The binder, a nanobody, covers a surface of bacterial ribosome-binding factor A made up of an arginine-rich helix, a β-strand and neighboring loops that expose nonpolar side chains. The structures are computed, and every effect on binding comes from a prediction model's assessment of the interface, not from measurement.

Target sequence: MPKEYSRSQRVVEQIRRELAELIRLEVKDPRVGFITLTDVEISPDYAHAKVFFTSMTGEESVPEILQGLRRASGFLRRELGRRVRIHTTPELHFHYDRSVEEGSRLSRLIDDAVREDEIRHRDDDN

Starting nanobody: EVQLVESGGGVVQPGGSLRLSCAASGSISNINNMAWYRQAPGKQRELVALINFGGFTWSADSVKGRFTISRVNAKDTVYLQMNSLRPEDTALYYCYMQEQRGLDVTGYWGQGTLVTVSS

Computed backbone of the complex, before any changes:
Amino acid sequence: MPKEYSRSQRVVEQIRRELAELIRLEVKDPRVGFITLTDVEISPDYAHAKVFFTSMTGEESVPEILQGLRRASGFLRRELGRRVRIHTTPELHFHYDRSVEEGSRLSRLIDDAVREDEIRHRDDDN
Amino acid sequence: EVQLVESGGGVVQPGGSLRLSCAASGSISNINNMAWYRQAPGKQRELVALINFGGFTWSADSVKGRFTISRVNAKDTVYLQMNSLRPEDTALYYCYMQEQRGLDVTGYWGQGTLVTVSS
């Protein structure tokens, strides 16, 4: 069923893109204003979407962010339905994505180790 | 290649003021968040102030009421007005801009501008 997979993949990608834009441009709640979507997983029947996010204000802000997202979810779902022409608009379930923060921490550790090694080599050469 | 260029750092006495600015050297489409971070010697880089596309701001408790972030979207430029400066504000200040295309997020960092608060 290649065409059904391609159409399904296009619908999922459209939902991901439109939801990210809605959160960036249309949500006016200060609690939600600094999140970034990292992934959206949609159930096969399109009834439910898991929406993963990270926040520049850190994990301490997550309870307040989730409260704001819950208050905005009806608006987001309604606007998503208007922008994406699908028969069923999914119910949105928001989850904090720790994997982005963990990956960034590891990358900083690797960069610091490489930088220290480069400094030692330059000093040895001198 | 897009680079962020900070300016406005310098040496100032306690209680003084500085205005930092940062502009992109090229065009960044779909800028979402802009921010200022700082890193003092021997400490981790920390978020100081944040402004989103719609103009909502956030500031760390340590600078709340003293620092004000602002942006001009037409120029891809972000500012940090720093008032009532204290010695503990001494740090390298980095500009950050976030490009977001759907779920694709790219962060751009400046090289930093030094702020020294000392008598």

Residues are numbered sequentially along each chain, without an antibody numbering scheme, and belong to the nanobody unless marked as the target's. Each variant is built on and compared with the baseline, the best design up to that point.

Variant 1 carries L103R in CDR3, where the leucine rests against target R16, L37 and D39. Predicted binding is greatly reduced. The arginine only grazes target T38, and I31 loses its backbone hydrogen bond to target R24. A positive charge is probably a poor replacement for nonpolar contact beside target R16, even with an aspartate nearby.

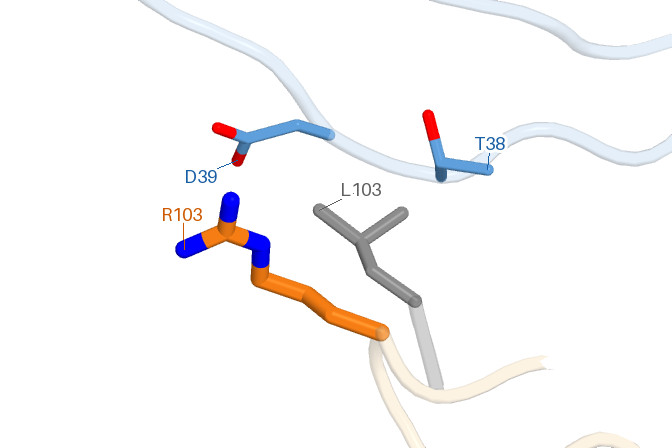
L103R near target T38 and D39, with the old binder overlaid on the new pose; old side chains are gray, new ones orange and target residues blue. The close-ups each come from a single predicted structure, whose polar contacts are dashed; the discussion ignores those that don't recur across predictions.

Variant 2 pairs L103Y, at the same leucine, with T57H in CDR2, where the threonine lightly touches target F34. The pair is expected to reduce affinity sharply. H57 remains marginal, while Y103 hydrogen-bonds to target R16 and contacts target T38 but no longer lies against target L37 or D39. The ring may fit the strand poorly, although the two substitutions are not separated.

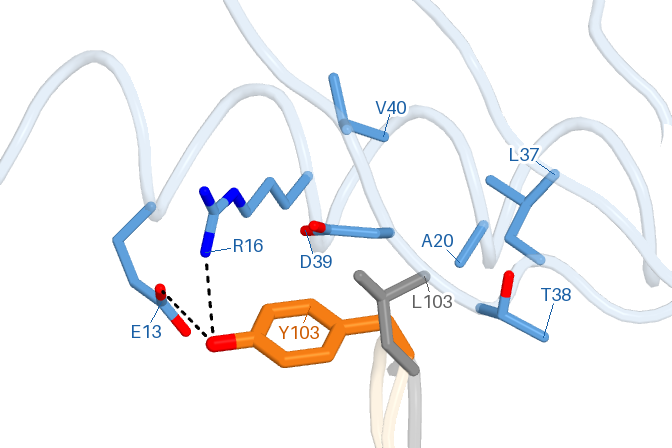
L103Y among target E13, R16, A20 and L37 to V40.

Variant 3, Y96F, removes the hydroxyl from a CDR3 tyrosine that leans on target M56. Predicted binding is essentially unchanged, and Y96 is retained. Phenylalanine makes the same contact, suggesting that the ring is what the methionine needs.

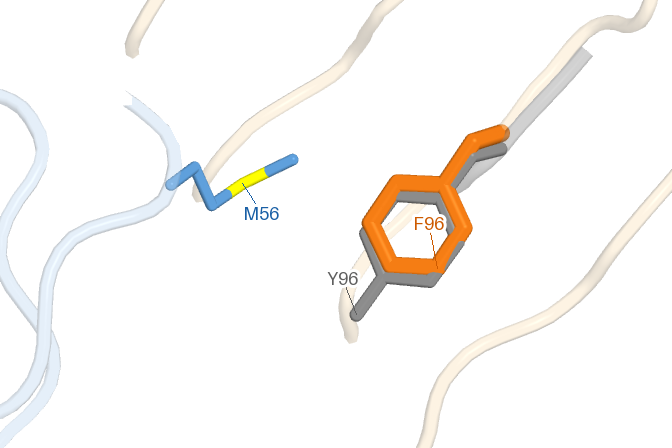
Y96F beside target M56.

Variant 4 combines L50H and G102S. L50 in CDR2 sits against target F34 and M56, and G102 in CDR3 skims target R17 and A20. A large loss of affinity is predicted. H50 keeps the leucine's partners, S102 meets target R17 and Q98 fits more closely against target T36, but the I31 hydrogen bond disappears. A polar imidazole between nonpolar side chains is a plausible cause, though it is not tested alone.

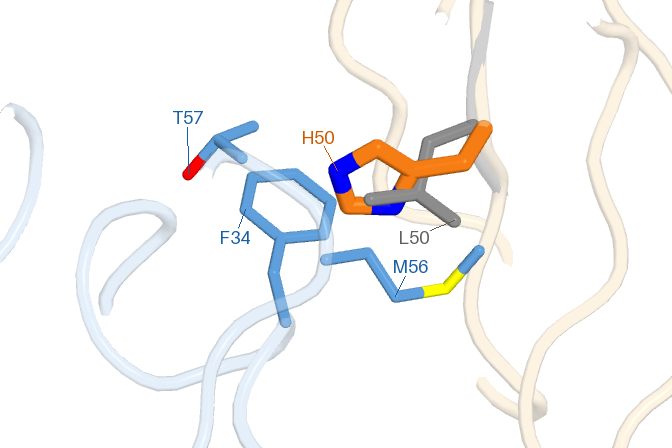
L50H with target F34, M56 and T57, the old binder overlaid on the new pose.

Variant 5 introduces N33F in CDR1, replacing an asparagine that contacts target M56. The substitution is expected to enhance affinity, and this design becomes the baseline. F33 reaches target F34 and I35 as well as M56. Elsewhere, Q100 gains a hydrogen bond to the backbone of target L37, and Y37 loses contact with target M56. The aromatic ring probably covers this hydrophobic patch more fully than a small amide can.

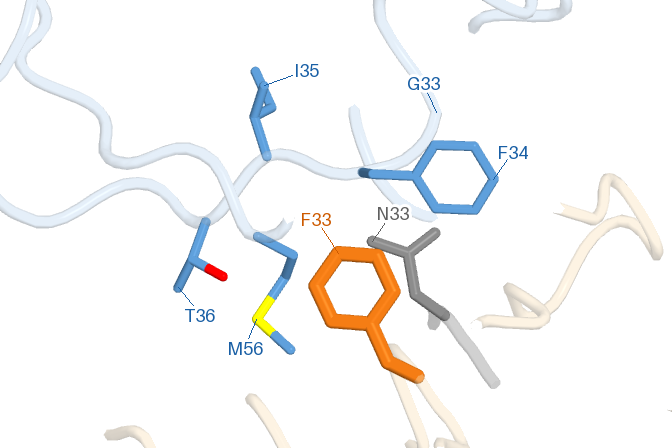
N33F with target G33 to T36 and M56.

In variant 6, G102P replaces the glycine that skims target R17 and A20. Predicted binding is reduced. The proline settles against target R17, but the nanobody as a whole shifts on the target. Proline restricts the backbone and lacks an amide hydrogen, so it may disfavor the loop shape that CDR3 adopts here.

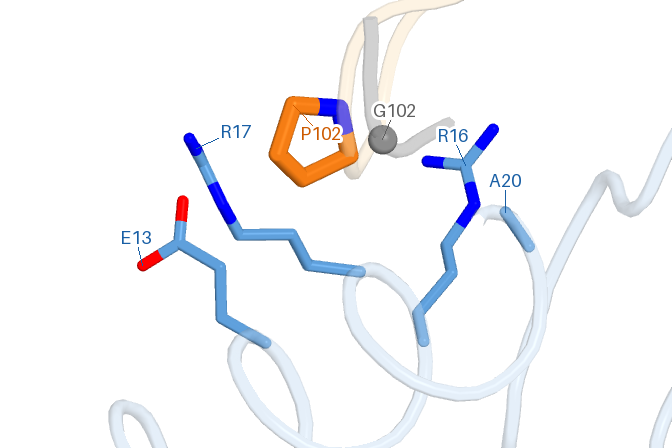
G102P facing target E13, R16, R17 and A20.

Variant 7 makes F33S and Q98L, changing the ring that covers target F34, I35 and M56 and a CDR3 glutamine that hydrogen-bonds to target T36. Together they are expected to reduce affinity. S33 only brushes target M56, and L98 has slight contact with target T36 and M56, while N52 moves against target G33. Either the lost ring or the lost hydrogen bond could be responsible.

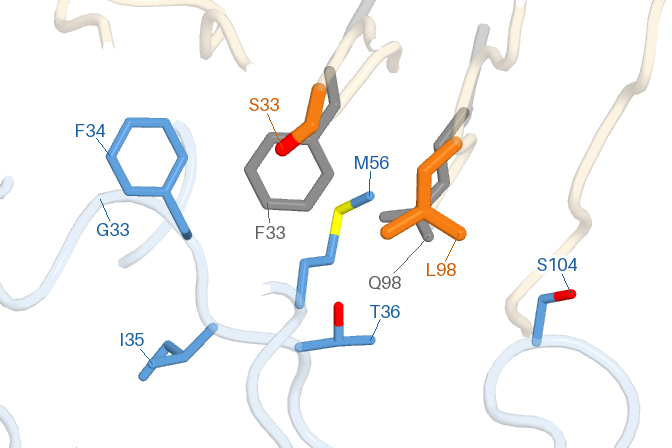
F33S and Q98L near target G33 to T36, M56 and S104.

Variant 8 carries L50F, N52G, Y96K and Y108F. In the baseline, L50 contacts target F34 and M56, N52 hydrogen-bonds to the backbone of target G33 and touches target F34, Y96 contacts target M56, and Y108 has no stable partner. Predicted binding falls steeply. F50 adds target T57, but G52 loses the hydrogen bond, and neither K96 nor F108 engages the target. The pose changes, with N32 leaving target R24 to hydrogen-bond to target T36, and L47 and F56 reaching target M56 and D29, respectively. These gains apparently cannot offset the disruption around the target's loops.

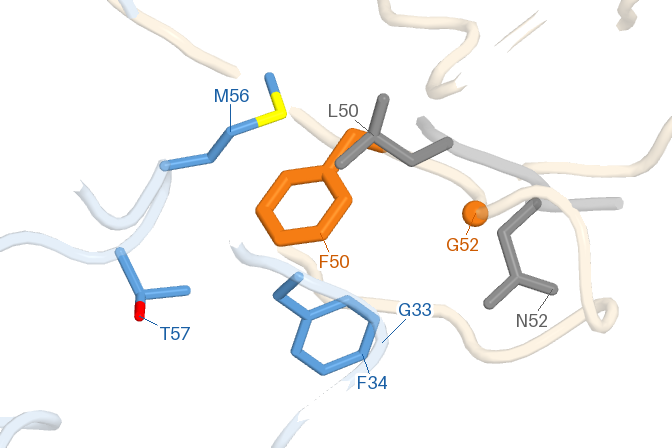
L50F and N52G with target G33, F34, M56 and T57.

Variant 9, N30Q, lengthens a CDR1 asparagine lying against target R24. There is no appreciable change in predicted binding. The glutamine makes only glancing contact with that arginine, and framework R45 comes near the like charge of target R115. The original contact seems to contribute little.

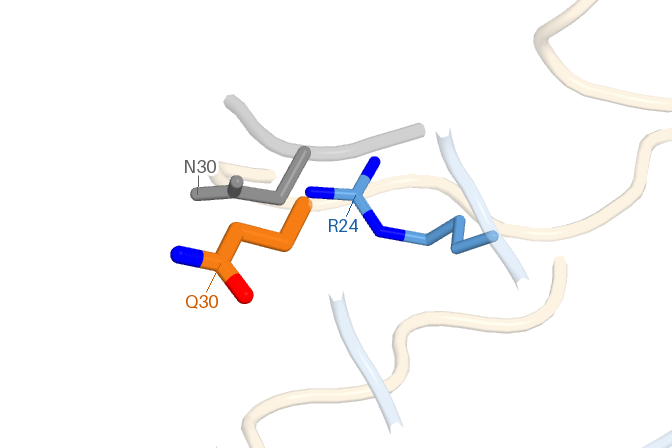
N30Q beside target R24.

Variant 10 replaces the same asparagine, next to target R24, through N30M. Predicted affinity stays about level, so the baseline keeps N30. The methionine grazes target E21 and R24, and F33 picks up target G33. Tolerance of both polar and nonpolar side chains suggests a position on the rim of the interface.

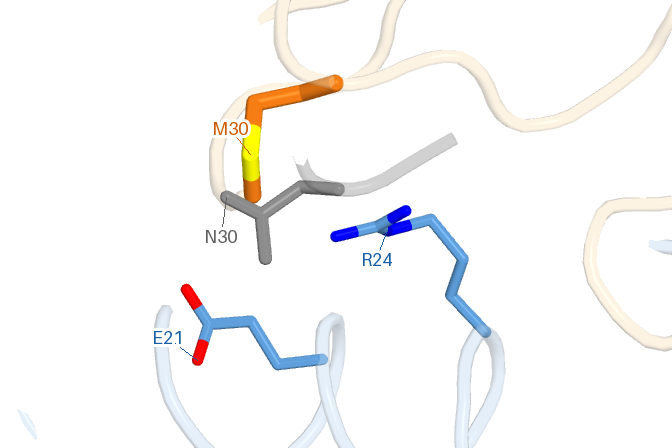
N30M near target E21 and R24.

Variant 11 combines N32F and N52I. N32 in CDR1 contacts target R24, while N52 touches target F34 and hydrogen-bonds to the backbone of target G33. Predicted binding is severely reduced. The model cannot place this nanobody reliably, so no new contacts can be assigned. Isoleucine cannot supply the side-chain hydrogen bond, and phenylalanine may crowd the interface, but both explanations are tentative.

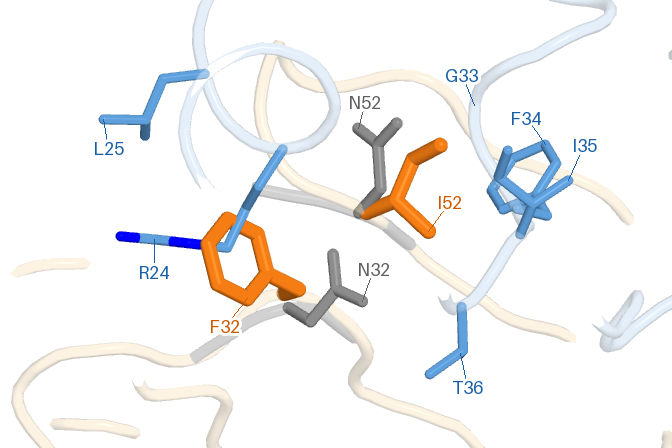
N52I and N32F near target R24, L25 and G33 to T36, with the variant overlaid on the earlier pose.

Variant 12 introduces G54I in CDR2 and E99Q in CDR3, at positions with no persistent target contact. Predicted binding is improved, and both substitutions enter the baseline. I54 lies against target L25, while Q99 remains unengaged. N32 also gains a hydrogen bond to the backbone of target I35, and F56 extends to target D29. Covering the leucine with a nonpolar side chain is the most visible explanation, though removal of the negative charge may contribute.

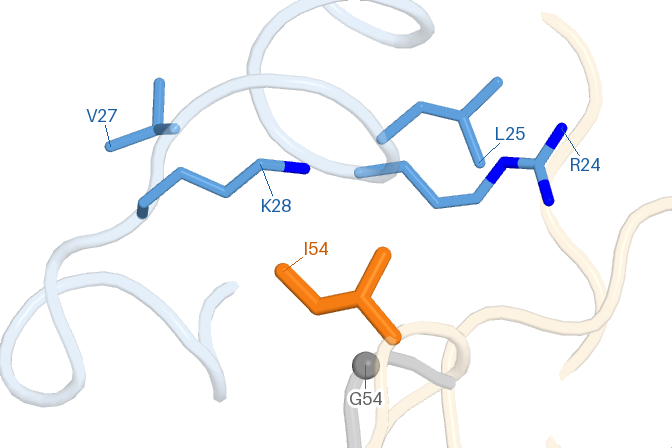
G54I with target R24, L25, V27 and K28.

Variant 13 is L103E, at a leucine that now spans target R16, L37, T38 and D39. It is expected to reduce affinity. The glutamate forms a salt bridge with target R16 but gives up the strand, and N32 loses its contacts with target R24 and I35. As with arginine and tyrosine, contact along the strand shrinks, and an ion pair apparently does not make up for it. Repulsion from target D39 may add to the cost.

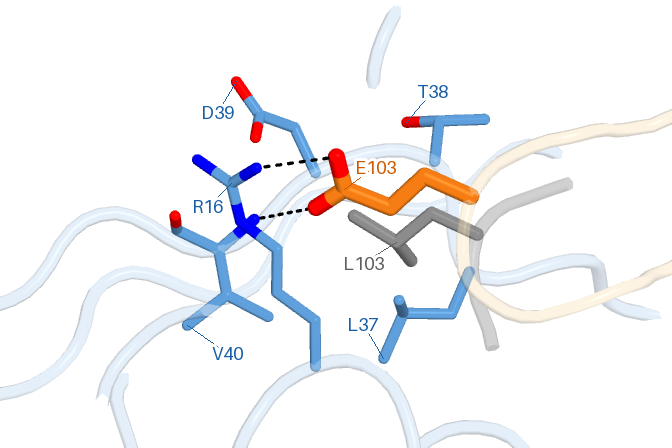
L103E with target R16 and L37 to V40.

Variant 14 carries N30W, I31D, F56V and T57L. N30 now just reaches target E21 and R24, the I31 backbone hydrogen-bonds to target R24, F56 in CDR2 covers target K28, D29, P30 and F34, and T57 brushes target F34. The set lowers predicted affinity. W30, D31 and L57 behave like their predecessors, but V56 retains only target P30 and F34. Reduced coverage of this loop is a likely cause, although it is not isolated.

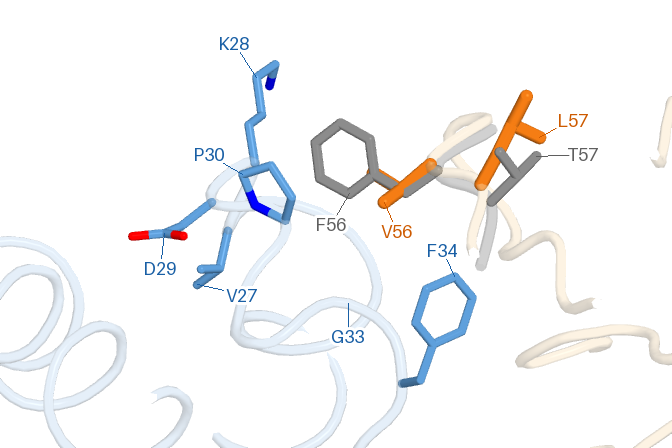
F56V and T57L along target V27 to P30, G33 and F34.

Variant 15, I28V, trims a CDR1 residue that has no stable target contact. Predicted binding is unaltered, and the baseline stands. The valine is likewise unengaged. N32 loses its hydrogen bond to target I35, which suggests that this bond is dispensable.

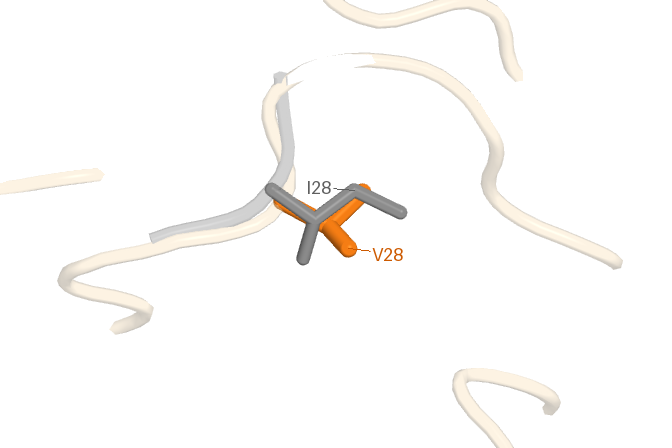
I28V, with the old binder overlaid on the new pose and no target residue close enough to draw.

Variant 16 applies F53L to a CDR2 ring resting on target L25. The effect on predicted affinity is negligible, and F53 stays. Leucine preserves the contact, so nonpolar bulk seems sufficient here without aromaticity.

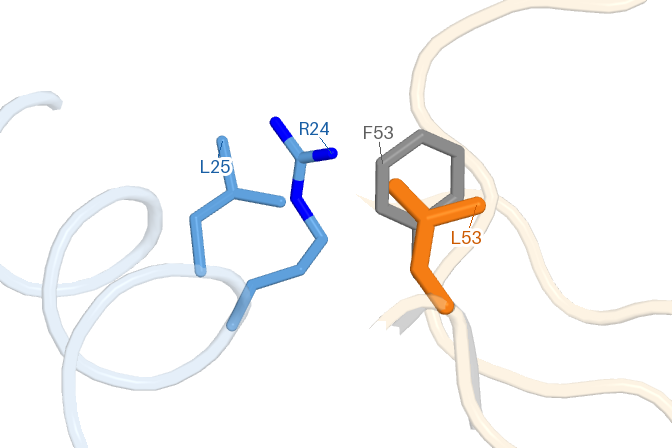
F53L beside target R24 and L25.

Variant 17 combines F33Y, F53W, W58F and G102V. F33 covers target F34, I35 and M56, F53 touches target L25, W58 in CDR2 contacts target F34 and T57, and G102 skims target R16, R17 and A20. Weaker binding is predicted. Y33 keeps only target M56, W53 trades target L25 for R24, F58 holds both partners, and V102 meets target R17. N32 loses target R24 and I35, and N52 loses target F34. The more polar rings at positions 33 and 53 may fit the hydrophobic surface less well, but no single substitution can be blamed.

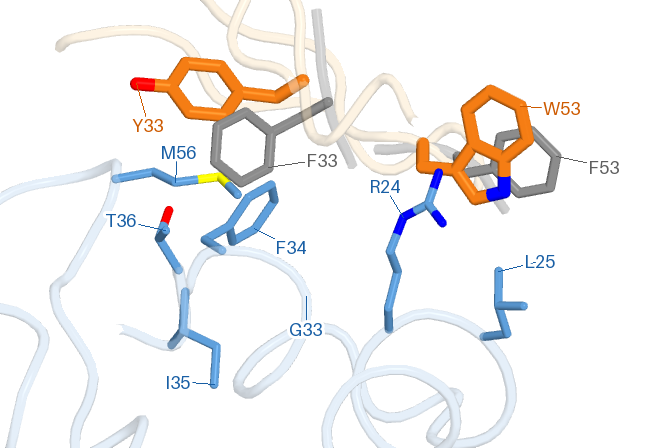
F33Y and F53W with target R24, L25, G33 to T36 and M56.

Variant 18 carries I28V, G102S, L103M and G107H. I28 and G107 have no lasting target contact, G102 skims the target helix, and L103 spans target R16 and L37 to D39. The combination is expected to enhance affinity, and all four substitutions are kept. S102 hydrogen-bonds to target E13 and contacts target R17, while M103 retains the leucine's partners and adds target V40. V28 and H107 remain unengaged, and I31 and N32 lose their contacts. The gain plausibly arises from a flexible nonpolar chain following the strand and a small hydroxyl reaching the helix, though neither is isolated. The presence of G102S here also points toward L50H, or the pairing, as the problem in variant 4.

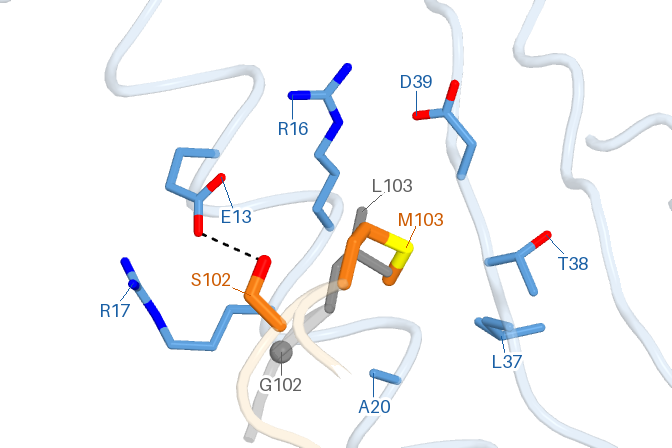
L103M and G102S with target E13, R16, R17, A20 and L37 to D39.

Variant 18 is the best design overall, with predicted binding far better than that of the starting nanobody. It carries I28V, N33F, G54I, E99Q, G102S, L103M and G107H. Its confidently modelled interface also includes framework hydrogen bonds from Q39 to target D112 and from Y94 to target R115.

Final nanobody: EVQLVESGGGVVQPGGSLRLSCAASGSVSNINFMAWYRQAPGKQRELVALINFIGFTWSADSVKGRFTISRVNAKDTVYLQMNSLRPEDTALYYCYMQQQRSMDVTHYWGQGTLVTVSS

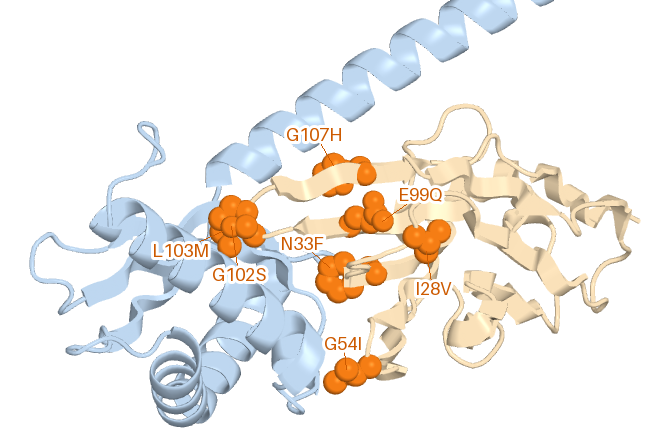
The final complex, with the target pale blue, the binder pale orange and side chains that differ from the start shown as orange spheres.

The predictions favor a binder that covers this target's nonpolar patches and hydrogen-bonds along their edges. Around target F34 and M56, they favor phenylalanine at position 33, the clearest single gain, supported by L50, W58 and an aromatic ring at 96. Target L25 suits nonpolar side chains at 53 and 54, and the loop at target K28 to P30 suits a broad ring at 56. Position 103 does best with leucine or methionine lying between target R16 and the strand, and 102 accommodates glycine or serine. The best design also keeps hydrogen bonds from N52 and Q100 to the backbone of target G33 and L37, and from Q98 to target T36, while positions 28 and 30 appear permissive. The predictions disfavor either charge at 103 and proline at 102. On the weaker evidence of combined substitutions, they also disfavor tyrosine at 103, polar side chains at 33 or 50, a smaller residue at 56, and loss of the asparagine at 52.